User: The target is the Smr domain-containing protein from a Gemmatimonadota bacterium.

Target sequence: MSTRQRWSGGIADPATEVDLRGQRADEAEMALCRALDGAAVADLRELRVIHGLGTGALRKRVSEVLARDARVEDFRAGRPGEGGHGVTVVRIR

Starting minibinder: MLEERLAALFGPEEARSLMEYYRPHFAMQERKMREAIAAGESPEVARARMERRVQRFIDSLLA

Predicted complex (target, then binder):
């Protein structure tokens, strides 16, 4: 039995955000594409991508991947409560 | 012209970095505008939407 509140969009985990920190850019690209696949299958409208600031390599690669993926309607930097510039918030079409 | 706009907000060195990271976003928005016009949307409407999305993105960088 489970009394935890049922939440259809709230399998809080793989469908709503992906953490790429510590990965090399090529590995991060693969993880991001898998997260986009998962989000699309789950009919999610939003994905949060955690990449950090660092040298900017992940942030740049994330932007490149998102800009070319047909499932992406738009994206933006995170707000302070969302993790700031170390996070990109993706709107899925 | 976009880099000049970012330079006014963030300074020229940071604007160059932001362009390096986010040029793909701006190119994507321009492409989506052109695709919408080709599919029959009013050019004025498509441009206004692109401009709102670009401004919203810039605002997210300012926050």
């Amino acid at each position: 039995m489970s009394t935890r509140q049922r939440w259809s969009g709230g399998i809080a985990d793989p469908a709503t955000e992906v953490d790429l920190r510590g990965q090399r850019a090529d590995e991060a690209e693969m993880a991001l594409c898998r997260a986009l696949d998962g989000a699309a299958v789950a009919d999610l409208r939003e994905l949060r991508v955690i990449h950090g600031l660092g040298t900017g390599a992940l942030r740049k690669r994330v932007s490149e991947v998102l800009a070319r993926d047909a499932r992406v309607e738009d994206f933006r930097a995170g707000r302070p409560g969302e993790g700031g510039h170390g996070v990109t918030v993706v709107r899925i079409r | 012209m976009l880099e000049e706009r970012l330079a006014a907000l963030f300074g020229p060195e940071e604007a160059r970095s932001l362009m390096e990271y986010y040029r793909p976003h701006f190119a994507m928005q321009e492409r989506k505008m052109r695709e919408a016009i080709a599919a029959g949307e009013s050019p004025e409407v498509a441009r206004a939407r692109m401009e709102r999305r670009v401004q919203r993105f810039i605002d997210s960088l300012l926050a």

Expert: All structures and binding effects here come from computed models of the complex, not from measurements.

User: What does M28E do in the binder's second helix?

Expert: M28E is predicted to impair binding severely. The binder's M28 rests against target A67 and F75, whereas the glutamate candidate has no reliable placement. A charge probably suits this nonpolar patch poorly, and the starting design remains the incumbent.

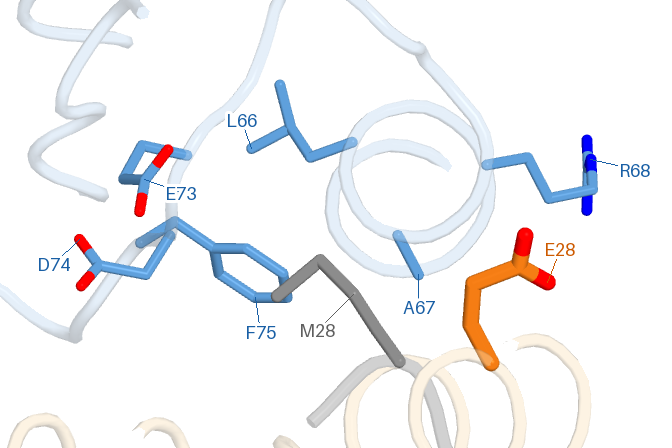
Binder mutation M28E, with the old side chain gray, the new one orange and target residues, including A67 and F75, blue. The close-ups each come from a single predicted structure, whose polar contacts are dashed; the description keeps to bonds found in a majority of the models.

User: What about R53L with L61Q, both in the third helix?

Expert: The pair is computed to be highly unfavorable. In the incumbent, R53 forms a salt bridge with target E73, while L61 touches target H85 and makes a backbone hydrogen bond to it. The candidate has no dependable pose, and neither mutation can be blamed individually.

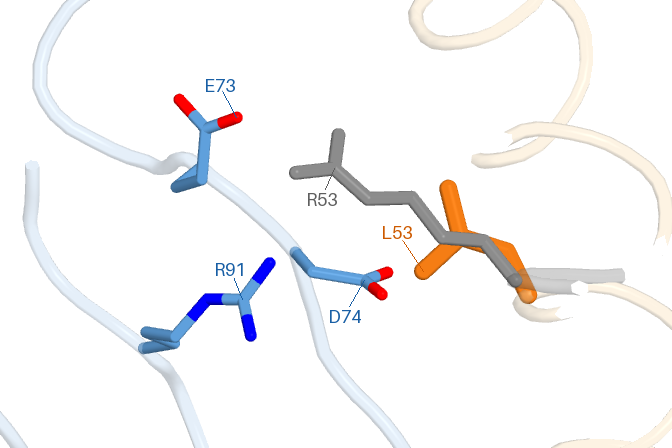
R53L overlaid on the earlier pose, near target E73, D74 and R91.

User: And R31H in the second helix with F57W in the third?

Expert: The modelled interaction gets much weaker. Binder R31 originally hydrogen-bonds to the backbone of target A67, and F57 lies against target R76. Histidine has less reach and tryptophan more bulk, but the candidate's placement is too uncertain to show which matters.

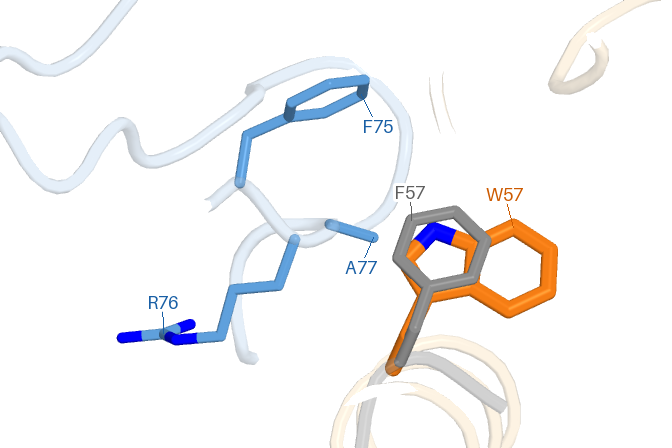
F57W superimposed on the earlier pose, beside target F75, R76 and A77.

User: How does R53Y fare by itself?

Expert: R53Y is predicted to be very damaging. No trustworthy pose emerges, but tyrosine cannot reproduce arginine's salt bridge with target E73. That attraction seems to outweigh any repulsion from nearby target R91.

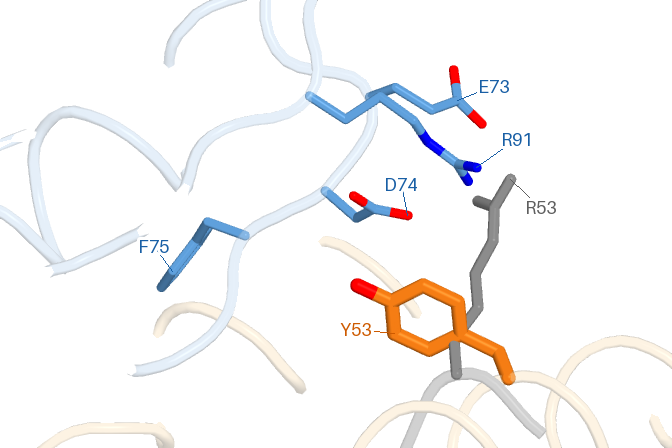
R53Y with target E73, D74, F75 and R91.

User: What if K32E reverses a charge in the second helix?

Expert: K32E is predicted to impair binding sharply, leaving the binder without a clear position. The original lysine hydrogen-bonds to the backbone of target V72 and leans on E73. Glutamate cannot donate that bond and is probably repelled by E73.

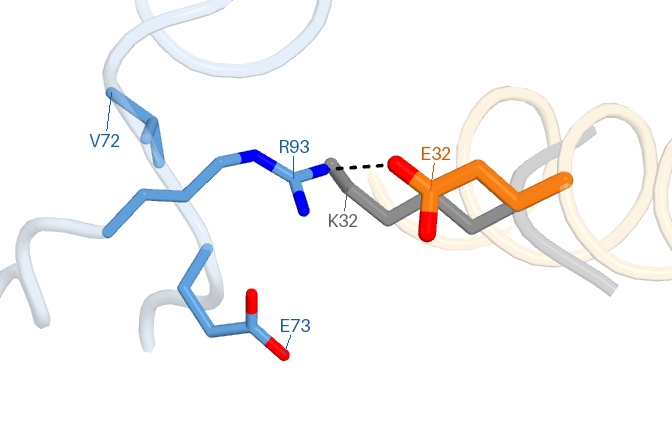
K32E beside target V72, E73 and R93.

User: What happens with Y21H, in the same helix?

Expert: Y21H is computed to be unfavorable. Histidine keeps tyrosine's contacts with target G56 and R59 and the backbone hydrogen bond to S63, and also touches K60. These contacts do not explain the decline.

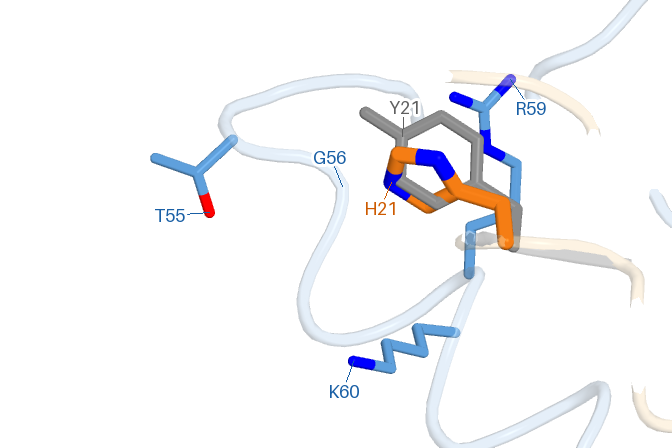
Y21H among target T55, G56, R59 and K60.

User: How about an aromatic ring at binder position 28, with M28Y?

Expert: With M28Y the modelled interaction gets far weaker. Methionine's fit against target A67 and F75 gives way to an uncertain pose. Together with M28E, this suggests that the patch prefers a flexible, nonpolar side chain.

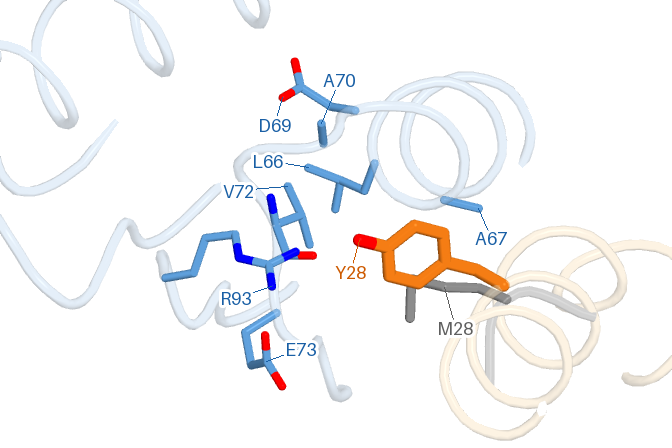
M28Y placed on the earlier pose, near target L66, A67 and V72.

User: What does R5E do in the first helix?

Expert: R5E is predicted to improve binding, and this candidate becomes the incumbent. Neither residue touches the target consistently, so contacts offer no explanation. An effect on overall charge or helix stability is possible.

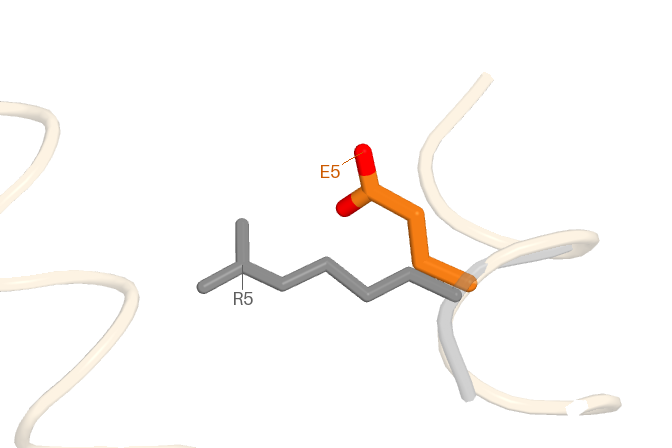
R5E, with no target residue near enough to draw.

User: What about M1S at the binder's N-terminus with R56E in the third helix?

Expert: Together they are predicted to be advantageous, and both join R5E in the incumbent. Position 1 has no lasting target contact before or after. R56, near target R91 in the starting design, has no stable partner by this stage, while E56 sits near the like-charged target D74. That does not account for the gain, and neither mutation can take sole credit.

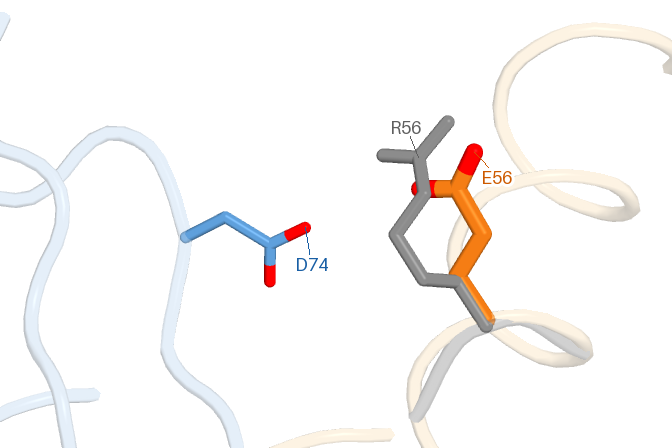
R56E near target D74.

User: And E20N in the second helix?

Expert: E20N leaves predicted binding about the same, so the incumbent keeps E20. Glutamate's salt bridge with target K60 becomes a hydrogen bond, and the side chains stay in contact. A neutral polar partner appears sufficient.

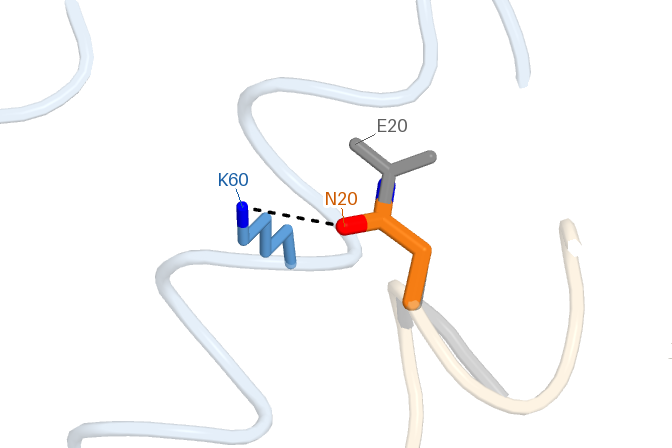
E20N next to target K60.

User: What comes of P24I, also in the second helix?

Expert: The modelled interaction gets stronger, and P24I is carried forward. Isoleucine touches target S63 and E64 as proline does, but contacts shift elsewhere. Binder F10 now meets target H85, while binder E14 forms a salt bridge and S17 a hydrogen bond with target R59. Binder Y21 loses its contact with target G56 and its backbone bond to S63, and binder Y22 leaves R59. Replacing proline may let the helix settle differently against the target.

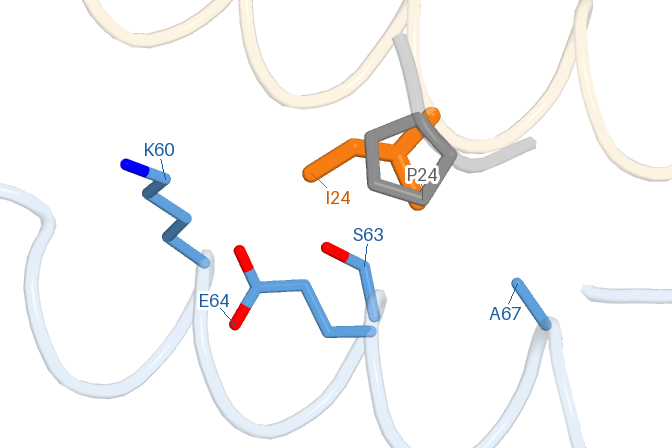
P24I with target K60, S63, E64 and A67.

User: How does Y21F fare alongside R53K?

Expert: The pair is predicted to be tolerated, without displacing the incumbent. F21 keeps tyrosine's current contacts with target R59, S63 and F75, trading a hydrogen bond to T88 for packing against A77 and T88. K53 retains the salt bridge with target E73, but loses arginine's packing on E73 and D74 and its bond to the E73 backbone. Binder Q29 and K32 also lose contacts with E73. The preserved positive charge may be what counts.

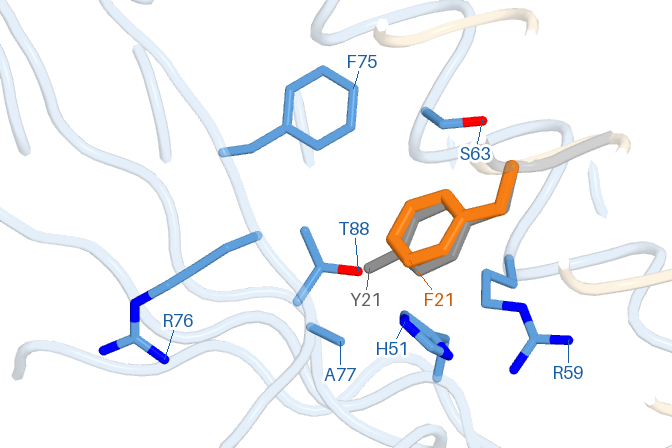
Y21F surrounded by target R59, S63, F75, A77 and T88.

User: What does F57W do alone?

Expert: F57W is predicted to impair binding and is not kept. Phenylalanine lies against target F75 and R76, whereas tryptophan touches only R76, and binder R53 loses its hydrogen bond to the backbone of target E73. The larger ring probably fits less snugly.

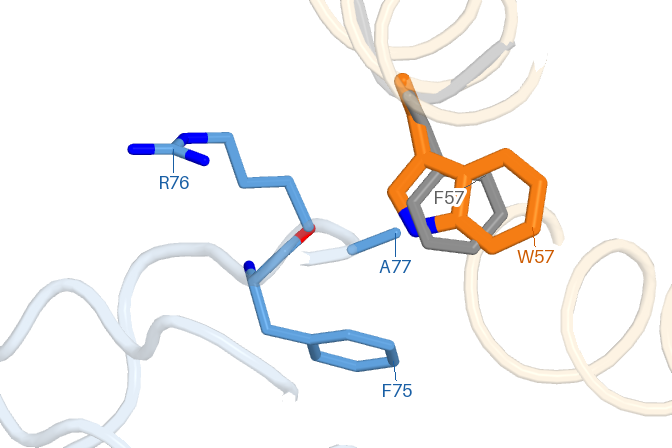
F57W beside target F75, R76 and A77.

User: And R31K?

Expert: R31K is computed to be roughly neutral, so R31 stays. Lysine gives up the hydrogen bond to the backbone of target A67 and finds no regular partner, suggesting that this bond is dispensable.

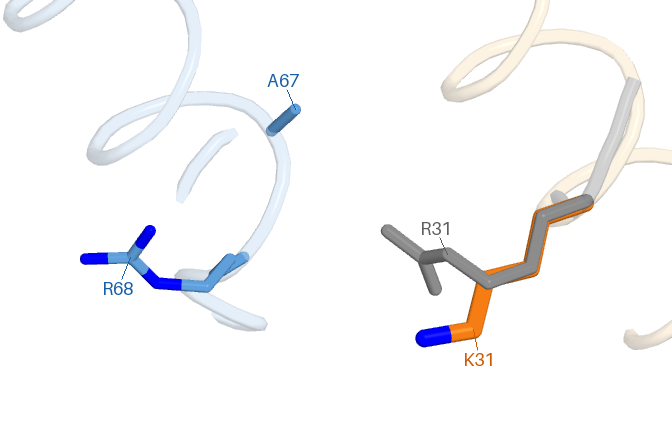
R31K near target A67 and R68.

User: What about Y21F without R53K?

Expert: Y21F alone is predicted to be tolerated, and the incumbent stands. The hydrogen bond to target T88 again gives way to packing against A77 and T88. Given the earlier Y21H result, a six-membered aromatic ring seems more important than the hydroxyl.

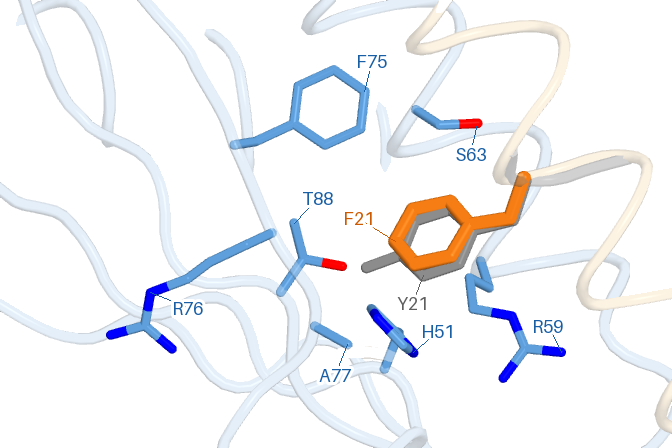
Y21F with target R59, F75, A77 and T88.

User: What does A63V do at the binder's C-terminus?

Expert: With A63V the modelled interaction is essentially unchanged, and alanine stays. Valine rests against target P80, which alanine only grazes, but binder S60 loses contact with target R76. The two effects may cancel.

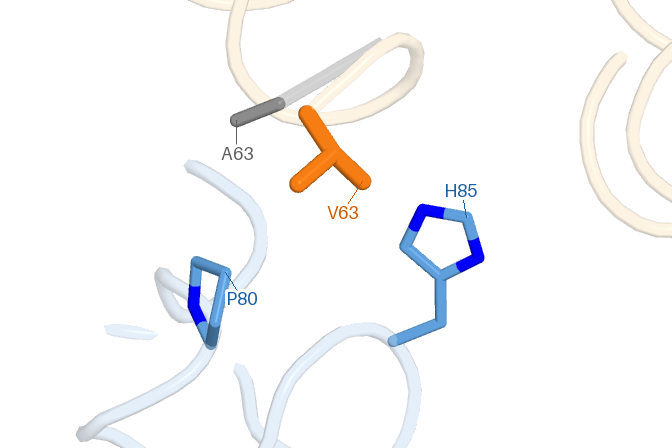
A63V near target P80 and H85.

User: Which design is best overall, and what does this target want from a binder?

Expert: The incumbent carrying M1S, R5E, P24I and R56E is best, and is predicted to bind far better than the starting design.

Final sequence: SLEEELAALFGPEEARSLMEYYRIHFAMQERKMREAIAAGESPEVARARMERRVQEFIDSLLA

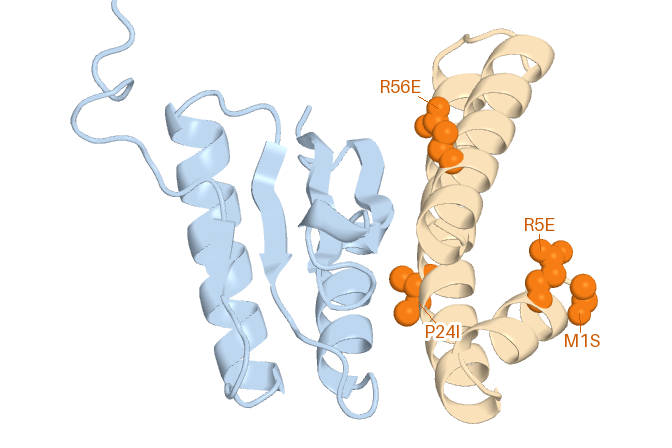
The final complex, with the target pale blue, the binder pale orange and the side chains from M1S, R5E, P24I and R56E as orange spheres.

The predictions favor an interface carried by the binder's second and third helices. They favor flexible, nonpolar M28 against target A67 and F75, tyrosine or phenylalanine at binder position 21, and F57 against target F75 and R76. Near target E73 they favor positive charge, from K32 and from arginine or probably lysine at 53. Binder H25 and Q29 hydrogen-bond to target D74, and binder S60 and L61 meet target A77 and H85 respectively, though none is varied alone.

Isoleucine is preferred to proline at binder position 24, and glutamate to arginine at 5, away from the interface, while positions 20, 31 and 63 accept modest changes. The predictions argue against glutamate or tyrosine at 28, histidine at 21, tryptophan at 57, reversing the charge at 32 and removing it at 53.